Researcher: The target is a phage protein from Gualtarvirus, possibly a single domain of it, with this sequence: MYAYAVVYKDKDGYVEYVKNPDTDSYMLYDNNQTAQKAVSFIKEYYKNLLKPKVITKRRFFKKEIIYERIPDVLRNQYKNILNTITVKKVSIL

The starting binder is an antibody Fv, numbered sequentially along each chain: VH: EVQLVESGGGLVQPKGSLKLSCAASGFPFEFYVMNWVRQAPGKGLEWVARIRYEVDSYATYYADSVKDRFTISRDDSQSMLYLQMNNLKTEDTAMYYCVRRDTLLGIPSRRRYLDYWGQGTLVTVSA VL: DIQMTQSTSSLSASLGDRVTISCRASQDVSNYLNWYQQKPDGTVKVLIYYAKNLQSGVPSRFSGSGSGTDYSLTISNLEQEDIATYFCQQSLRVLDTFGGGTKLEIK

The two are predicted to dock like this:
Amino acid sequence: MYAYAVVYKDKDGYVEYVKNPDTDSYMLYDNNQTAQKAVSFIKEYYKNLLKPKVITKRRFFKKEIIYERIPDVLRNQYKNILNTITVKKVSIL
Amino acid sequence: EVQLVESGGGLVQPKGSLKLSCAASGFPFEFYVMNWVRQAPGKGLEWVARIRYEVDSYATYYADSVKDRFTISRDDSQSMLYLQMNNLKTEDTAMYYCVRRDTLLGIPSRRRYLDYWGQGTLVTVSA
Amino acid sequence: DIQMTQSTSSLSASLGDRVTISCRASQDVSNYLNWYQQKPDGTVKVLIYYAKNLQSGVPSRFSGSGSGTDYSLTISNLEQEDIATYFCQQSLRVLDTFGGGTKLEIK
Repeated sequence: MYAYAVVYKDKDGYVEYVKNPDTDSYMLYDNNQTAQKAVSFIKEYYKNLLKPKVITKRRFFKKEIIYERIPDVLRNQYKNILNTITVKKVSIL
Repeated sequence: EVQLVESGGGLVQPKGSLKLSCAASGFPFEFYVMNWVRQAPGKGLEWVARIRYEVDSYATYYADSVKDRFTISRDDSQSMLYLQMNNLKTEDTAMYYCVRRDTLLGIPSRRRYLDYWGQGTLVTVSA
Repeated sequence: DIQMTQSTSSLSASLGDRVTISCRASQDVSNYLNWYQQKPDGTVKVLIYYAKNLQSGVPSRFSGSGSGTDYSLTISNLEQEDIATYFCQQSLRVLDTFGGGTKLEIK
């Protein structure tokens, strides 16, 4: 019997299995199509995190638009997830 | 400019029903785990319910005190969170907060906290 | 269920003081512990996440410490705006639980 897992590669190239952080359960699916939808959902989430954030700061009587960037360490981590996240077929009992 | 605006609170008799709404804006609502947290007058904070996103089939979780009486739901197309409250009791009297949970999806994450809170809507259950 | 205990329900201090608020979990929460501030008008903000990490926009006079079952929030150089109730909360398990809160007042 098999399932479809969502995986990515860490910075050293090792396969990491995606978990639900609220339940600590692996993201496993019965079929490839459902697993691919989950990968697409996660990709869109990380693409959104990578977008520059506009912060409006009031200074005197004028709004200033400031683009907030995330730290390079996090940015590289998110890009790595985007580049390597995929479906892996796994054996289960 | 994340905003969470609750509505639908009011005065209701015991065994009555109410439906709370929360309008979300300023973030891509469909990617976030959403919660209701309440605070009885003069008391502390109590987590009430959680609903996850579509990828987890909108899995729901409830505090024992409200299980089988309350139903959390969401409409991602309209960025709305709901709480249907049935068979209300006087101990359900509280300010109800709509709350976003910050959680990094798919990687080990230390970010597991309630990062944005609405102003709340007051529910009073009085005989 | 993980029970969260804040043994001090109310605390009085003077402006400029260093104040420490304690929180104890009934079992190891592995630093999945957060601190929230509720102002007198009812508004709530997260201050600290994962025991020690300062949330963006929170003044550096706030800090968190501890591990295992025992955690603390420290406010150095207390200011008037710090009048609030402070709650700890475990986020290790799905069923989040809060401490009972510690109300901070200025003498």

Where on the target does it sit?

Modeller: It covers a helical face bearing F41, E44, Y45 and Y46, with Y78 and I81 nearby, and a loop that includes N20, P21 and acidic D22. All structures and binding effects here are computed predictions, not laboratory measurements. Each mutant is compared with the baseline, the best design so far, and its replacements carry forward only if it improves on that.

Researcher: Does heavy-chain R to Y at position 112 give a tighter or looser binder?

Modeller: Looser, by prediction. Arginine hydrogen-bonds to the target's P21 backbone, whereas tyrosine only rests against that residue. Heavy-chain L105 also loses contacts with target F41, Y45 and Y46, which gains elsewhere apparently fail to offset.

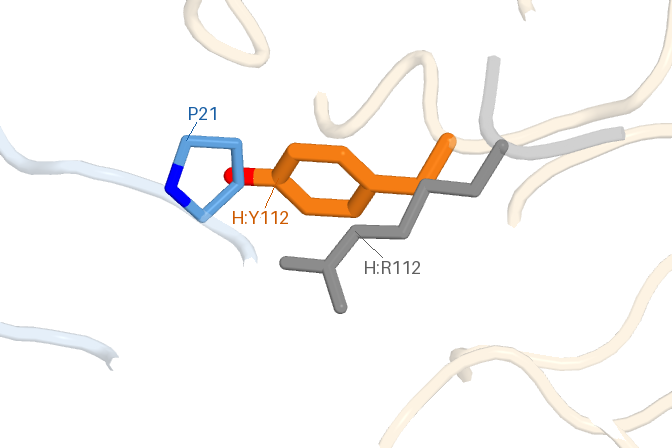
Heavy-chain R to Y at position 112 beside P21, with the old side chain gray, the new orange and target residues blue. Only one of the repeated predictions is pictured each time, with dashes for its possible hydrogen bonds; the text goes by what most predictions agree on, which may be fewer bonds.

Researcher: Does heavy-chain F to S at position 31 make the binder less effective?

Modeller: Yes, far less effective in the prediction. Phenylalanine lies against target F41, E44 and Y45, and with serine no reliable pose emerges. A small polar group probably cannot cover that largely aromatic patch.

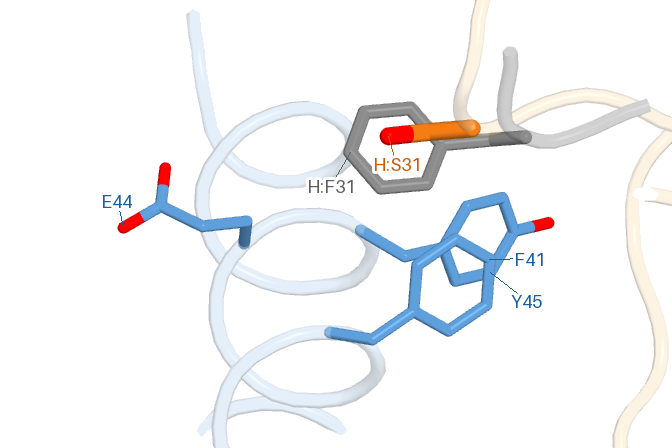
Heavy-chain F to S at position 31, with target F41, E44 and Y45.

Researcher: Is the mutant with heavy-chain P to L at position 28 a poorer binder?

Modeller: Yes, it is predicted to be poorer. Both residues touch target N48, but heavy-chain L105 loses helix contacts while others form at the target loop. Proline's rigidity may help position the binder.

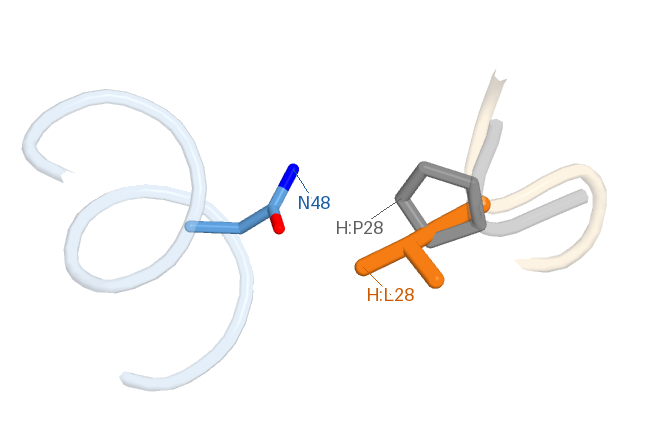
Heavy-chain P to L at position 28, with target N48.

Researcher: Where does heavy-chain V to K at position 55, with L to G at position 104, leave binding?

Modeller: Behind the baseline, as computed. The pose shifts, and lysine trades valine's packing against target A38 and F41 for M27, Y29 and a hydrogen bond to the L28 backbone. Glycine gives up leucine's contact with target Y78 but makes a backbone hydrogen bond to Y46. Lost hydrophobic packing may be the cost, though neither replacement is isolated.

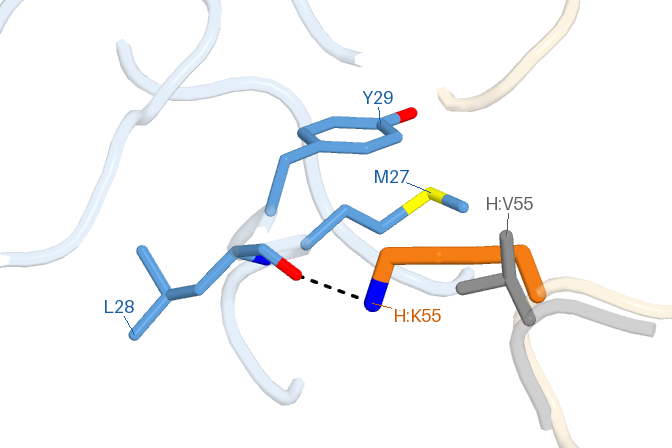
Heavy-chain V to K at position 55, with the old binder overlaid on the new pose near target M27, L28 and Y29.

Researcher: Following heavy-chain F to I at position 31, how does binding compare?

Modeller: It is predicted to be far worse. The ring that meets target F41, E44 and Y45 is gone, and the complex cannot be placed with confidence. Hydrophobicity alone seems insufficient here.

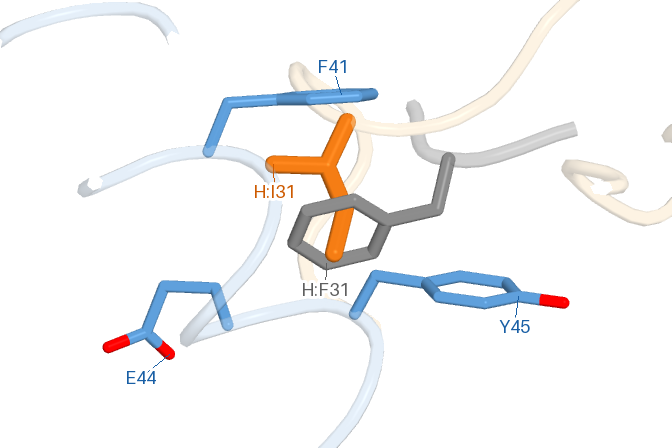
Heavy-chain F to I at position 31, with target F41, E44 and Y45.

Researcher: Does heavy-chain R to N at position 52 outperform the baseline?

Modeller: No, it is expected to underperform. This CDR-H2 arginine hydrogen-bonds to target N20 and forms a salt bridge with D22. Shorter, neutral asparagine only grazes D22, which plausibly explains the decline.

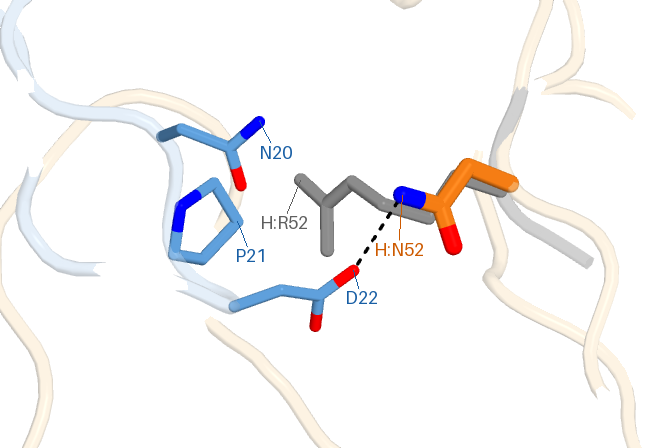
Heavy-chain R to N at position 52, with target N20, P21 and D22.

Researcher: Is binding tighter or looser with heavy-chain V to R at position 33?

Modeller: Looser, as modelled. Valine hardly reaches target D22, while the new arginine forms a salt bridge with it, as does heavy-chain R50. These gains do not explain the result.

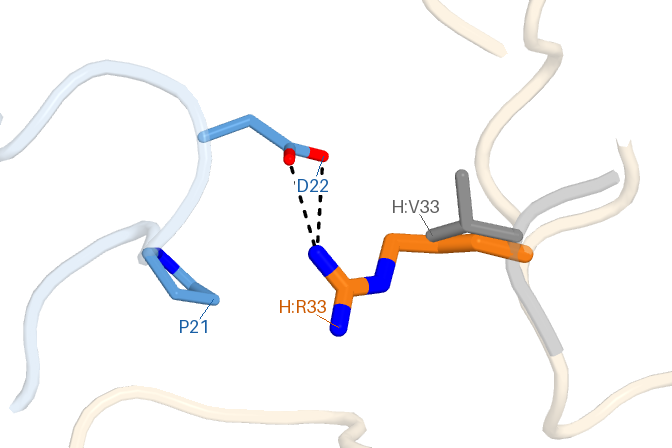
Heavy-chain V to R at position 33, with target P21 and D22.

Researcher: Do heavy-chain G to S at position 106 and light-chain V to E at position 94 make the binder less effective?

Modeller: Yes, predicted binding is far weaker, with no dependable pose. The glycine skims target Y8, V18 and Y46, and the valine skims D22 and T23. Serine might distort CDR-H3, or glutamate might repel D22, but their effects cannot be separated.

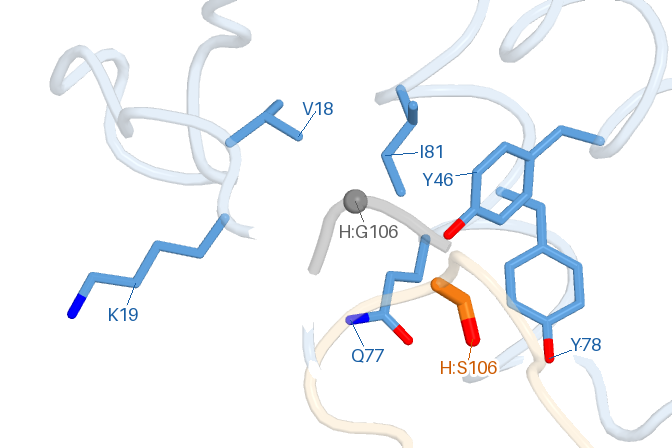
Heavy-chain G to S at position 106, overlaid on the earlier pose near target V18, Y46, Y78 and I81.

Researcher: Does heavy-chain R to P at position 111 give a poorer binder?

Modeller: Yes, poorer by prediction. Arginine only brushes target Y78, and proline makes no consistent contact. So small a loss explains little, though proline may constrain CDR-H3 unfavorably.

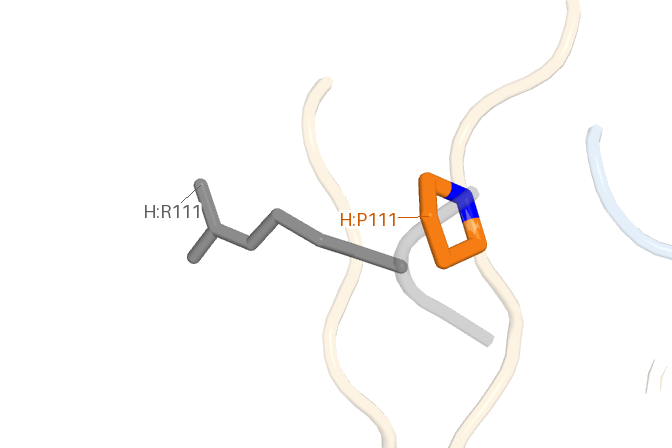
Heavy-chain R to P at position 111, with the old binder overlaid on the new pose and no target residue near enough to draw.

Researcher: Where does the mutant with heavy-chain L to H at position 104 stand?

Modeller: Ahead in predicted binding, so it becomes the baseline. Leucine leans on target Y78, whereas histidine packs against Y45 and hydrogen-bonds to it. Heavy-chain D102 also bonds to Y45, and the backbone bond to target Y46 passes from heavy-chain L105 to H104. The earlier glycine mutant has both of those bonds too, so a polar ring against Y45 may be the advantage.

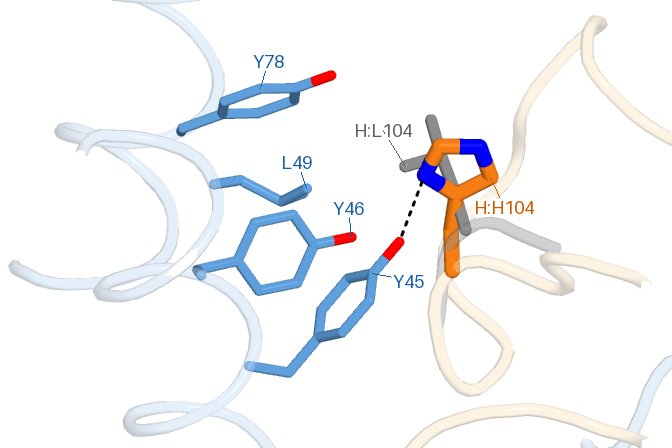
Heavy-chain L to H at position 104, with target Y45, Y46, L49 and Y78.

Researcher: Following heavy-chain D to L at position 56, how does binding compare?

Modeller: It is computed to be better, and the replacement is kept. Aspartate now scarcely meets target N20, while leucine nestles against P21 and M27. Heavy-chain V33 and Y53 also close onto P21. This nonpolar packing seems to outweigh the hydrogen bonds lost from heavy-chain R52, D102 and H104 to target N20 and Y45.

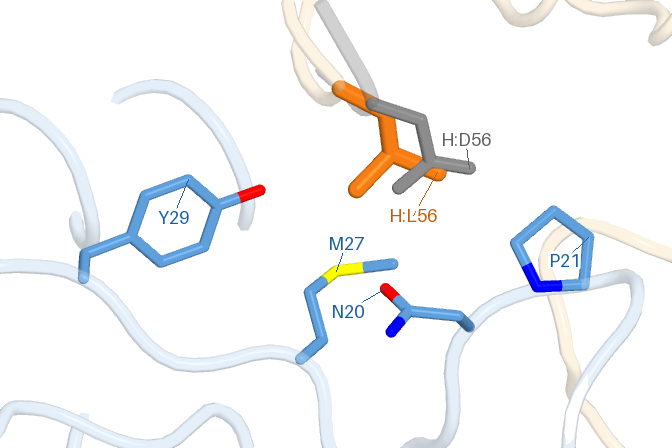
Heavy-chain D to L at position 56, with target N20, P21, M27 and Y29.

Researcher: Does heavy-chain Y to P at position 53, with L to I at position 105, outperform this baseline?

Modeller: No, it is predicted to underperform by a wide margin. Tyrosine covers target P21 and F41, while proline merely grazes F41. Isoleucine keeps target I42 but swaps F41 and Y45 for P21, taking over the Y46 backbone bond from heavy-chain H104. Thinner aromatic coverage is a likely cause, and either replacement could contribute.

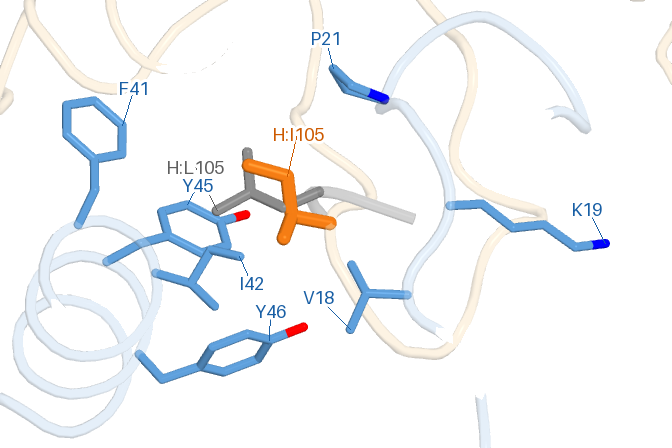
Heavy-chain L to I at position 105, with target P21, F41, I42, Y45 and Y46.

Researcher: Is binding tighter or looser with heavy-chain L to M at position 56 and R to P at position 112?

Modeller: Looser, by prediction. Methionine retains leucine's contacts with target P21 and M27. In this baseline, arginine hydrogen-bonds to the target's T23 backbone and pairs with D24, whereas proline just brushes P21. That points toward the lost arginine, without proving it.

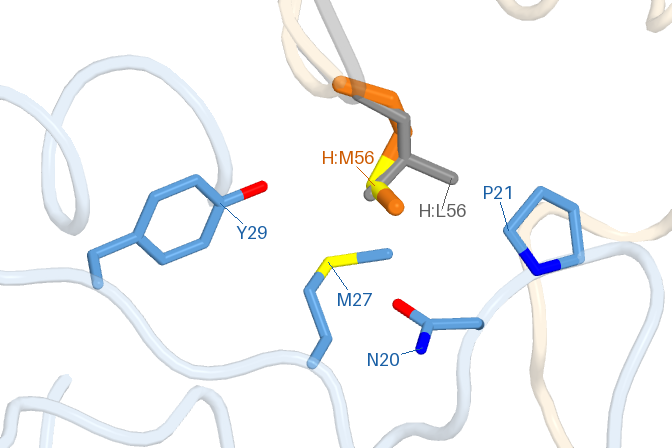
Heavy-chain L to M at position 56, with target N20, P21, M27 and Y29.

Researcher: Does light-chain R to I at position 93 make the binder less effective?

Modeller: No, it is modelled as about equally effective, and the baseline stays. Both residues make only glancing contact with target D22, suggesting a peripheral position.

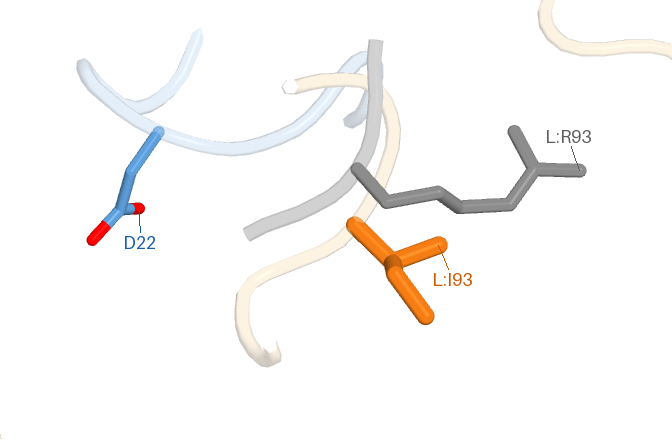
Light-chain R to I at position 93, with target D22.

Researcher: Is the mutant with heavy-chain F to V at position 31 a poorer binder?

Modeller: Yes, far poorer in the prediction. Like serine and isoleucine, valine yields no trustworthy pose. Target F41, E44 and Y45 appear to need phenylalanine's broad, flat ring.

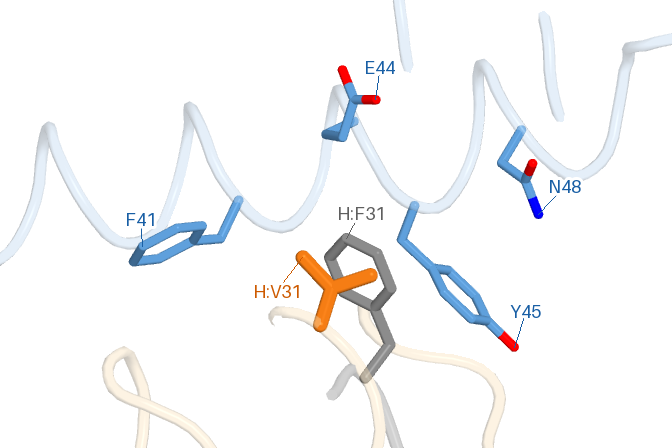
Heavy-chain F to V at position 31, with target F41, E44, Y45 and N48.

Researcher: Where does heavy-chain E to R at position 30, with R to L at position 101, leave binding?

Modeller: Ahead of the baseline, as computed, and both are kept. Glutamate hardly contacts target F41, while the new arginine forms a salt bridge with E44. At position 101, leucine sits against target D22 as arginine does. Better charge matching near E44 is a plausible reason, but neither replacement can be credited alone.

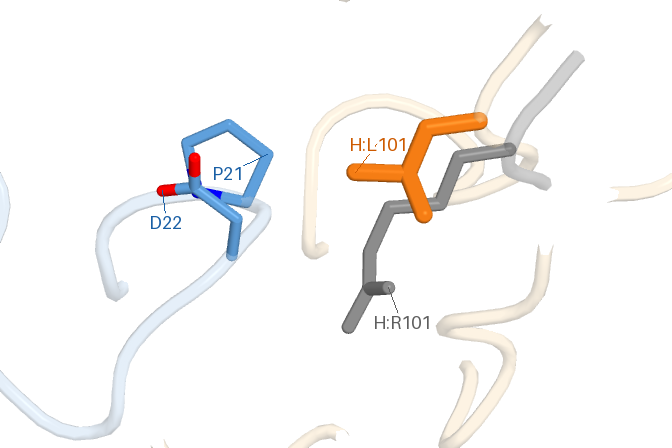
Heavy-chain R to L at position 101, with target P21 and D22.

Researcher: Which design is best overall?

Modeller: The one carrying heavy-chain R30, L56, L101 and H104. Its modelled interface is confident, and it is predicted to bind far better than the start. Its sequence is: VH: EVQLVESGGGLVQPKGSLKLSCAASGFPFRFYVMNWVRQAPGKGLEWVARIRYEVLSYATYYADSVKDRFTISRDDSQSMLYLQMNNLKTEDTAMYYCVRLDTHLGIPSRRRYLDYWGQGTLVTVSA VL: DIQMTQSTSSLSASLGDRVTISCRASQDVSNYLNWYQQKPDGTVKVLIYYAKNLQSGVPSRFSGSGSGTDYSLTISNLEQEDIATYFCQQSLRVLDTFGGGTKLEIK

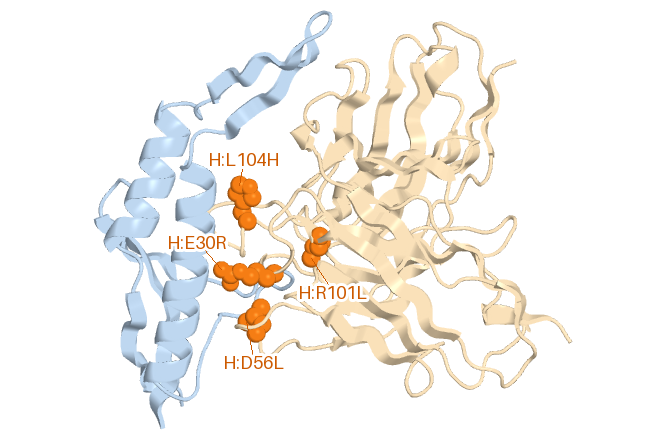
The final complex, with the target pale blue, the binder pale orange and side chains that differ from the start as orange spheres.

Researcher: What does this target want from a binder?

Modeller: On the helical face, the predictions favor rings: heavy-chain F31 against target F41 and Y45, with histidine at heavy-chain position 104. Heavy-chain Y53, V55 and L105 add packing that seems worth keeping, though each is replaced only in a pair, and the untested I107 extends it. Target P21 and M27 suit a nonpolar side chain such as heavy-chain L56.

The target's acidic residues pair with arginines in the best model: D22 with heavy-chain R50 and R52, D24 with R112, and E44 with R30. Extra charge is not automatically useful, since heavy-chain R33 adds a salt bridge yet lowers predicted binding.

In the heavy chain, the predictions argue against shortening R52, putting leucine in place of P28, or introducing proline at the loop positions tried, and above all against giving up the ring of F31.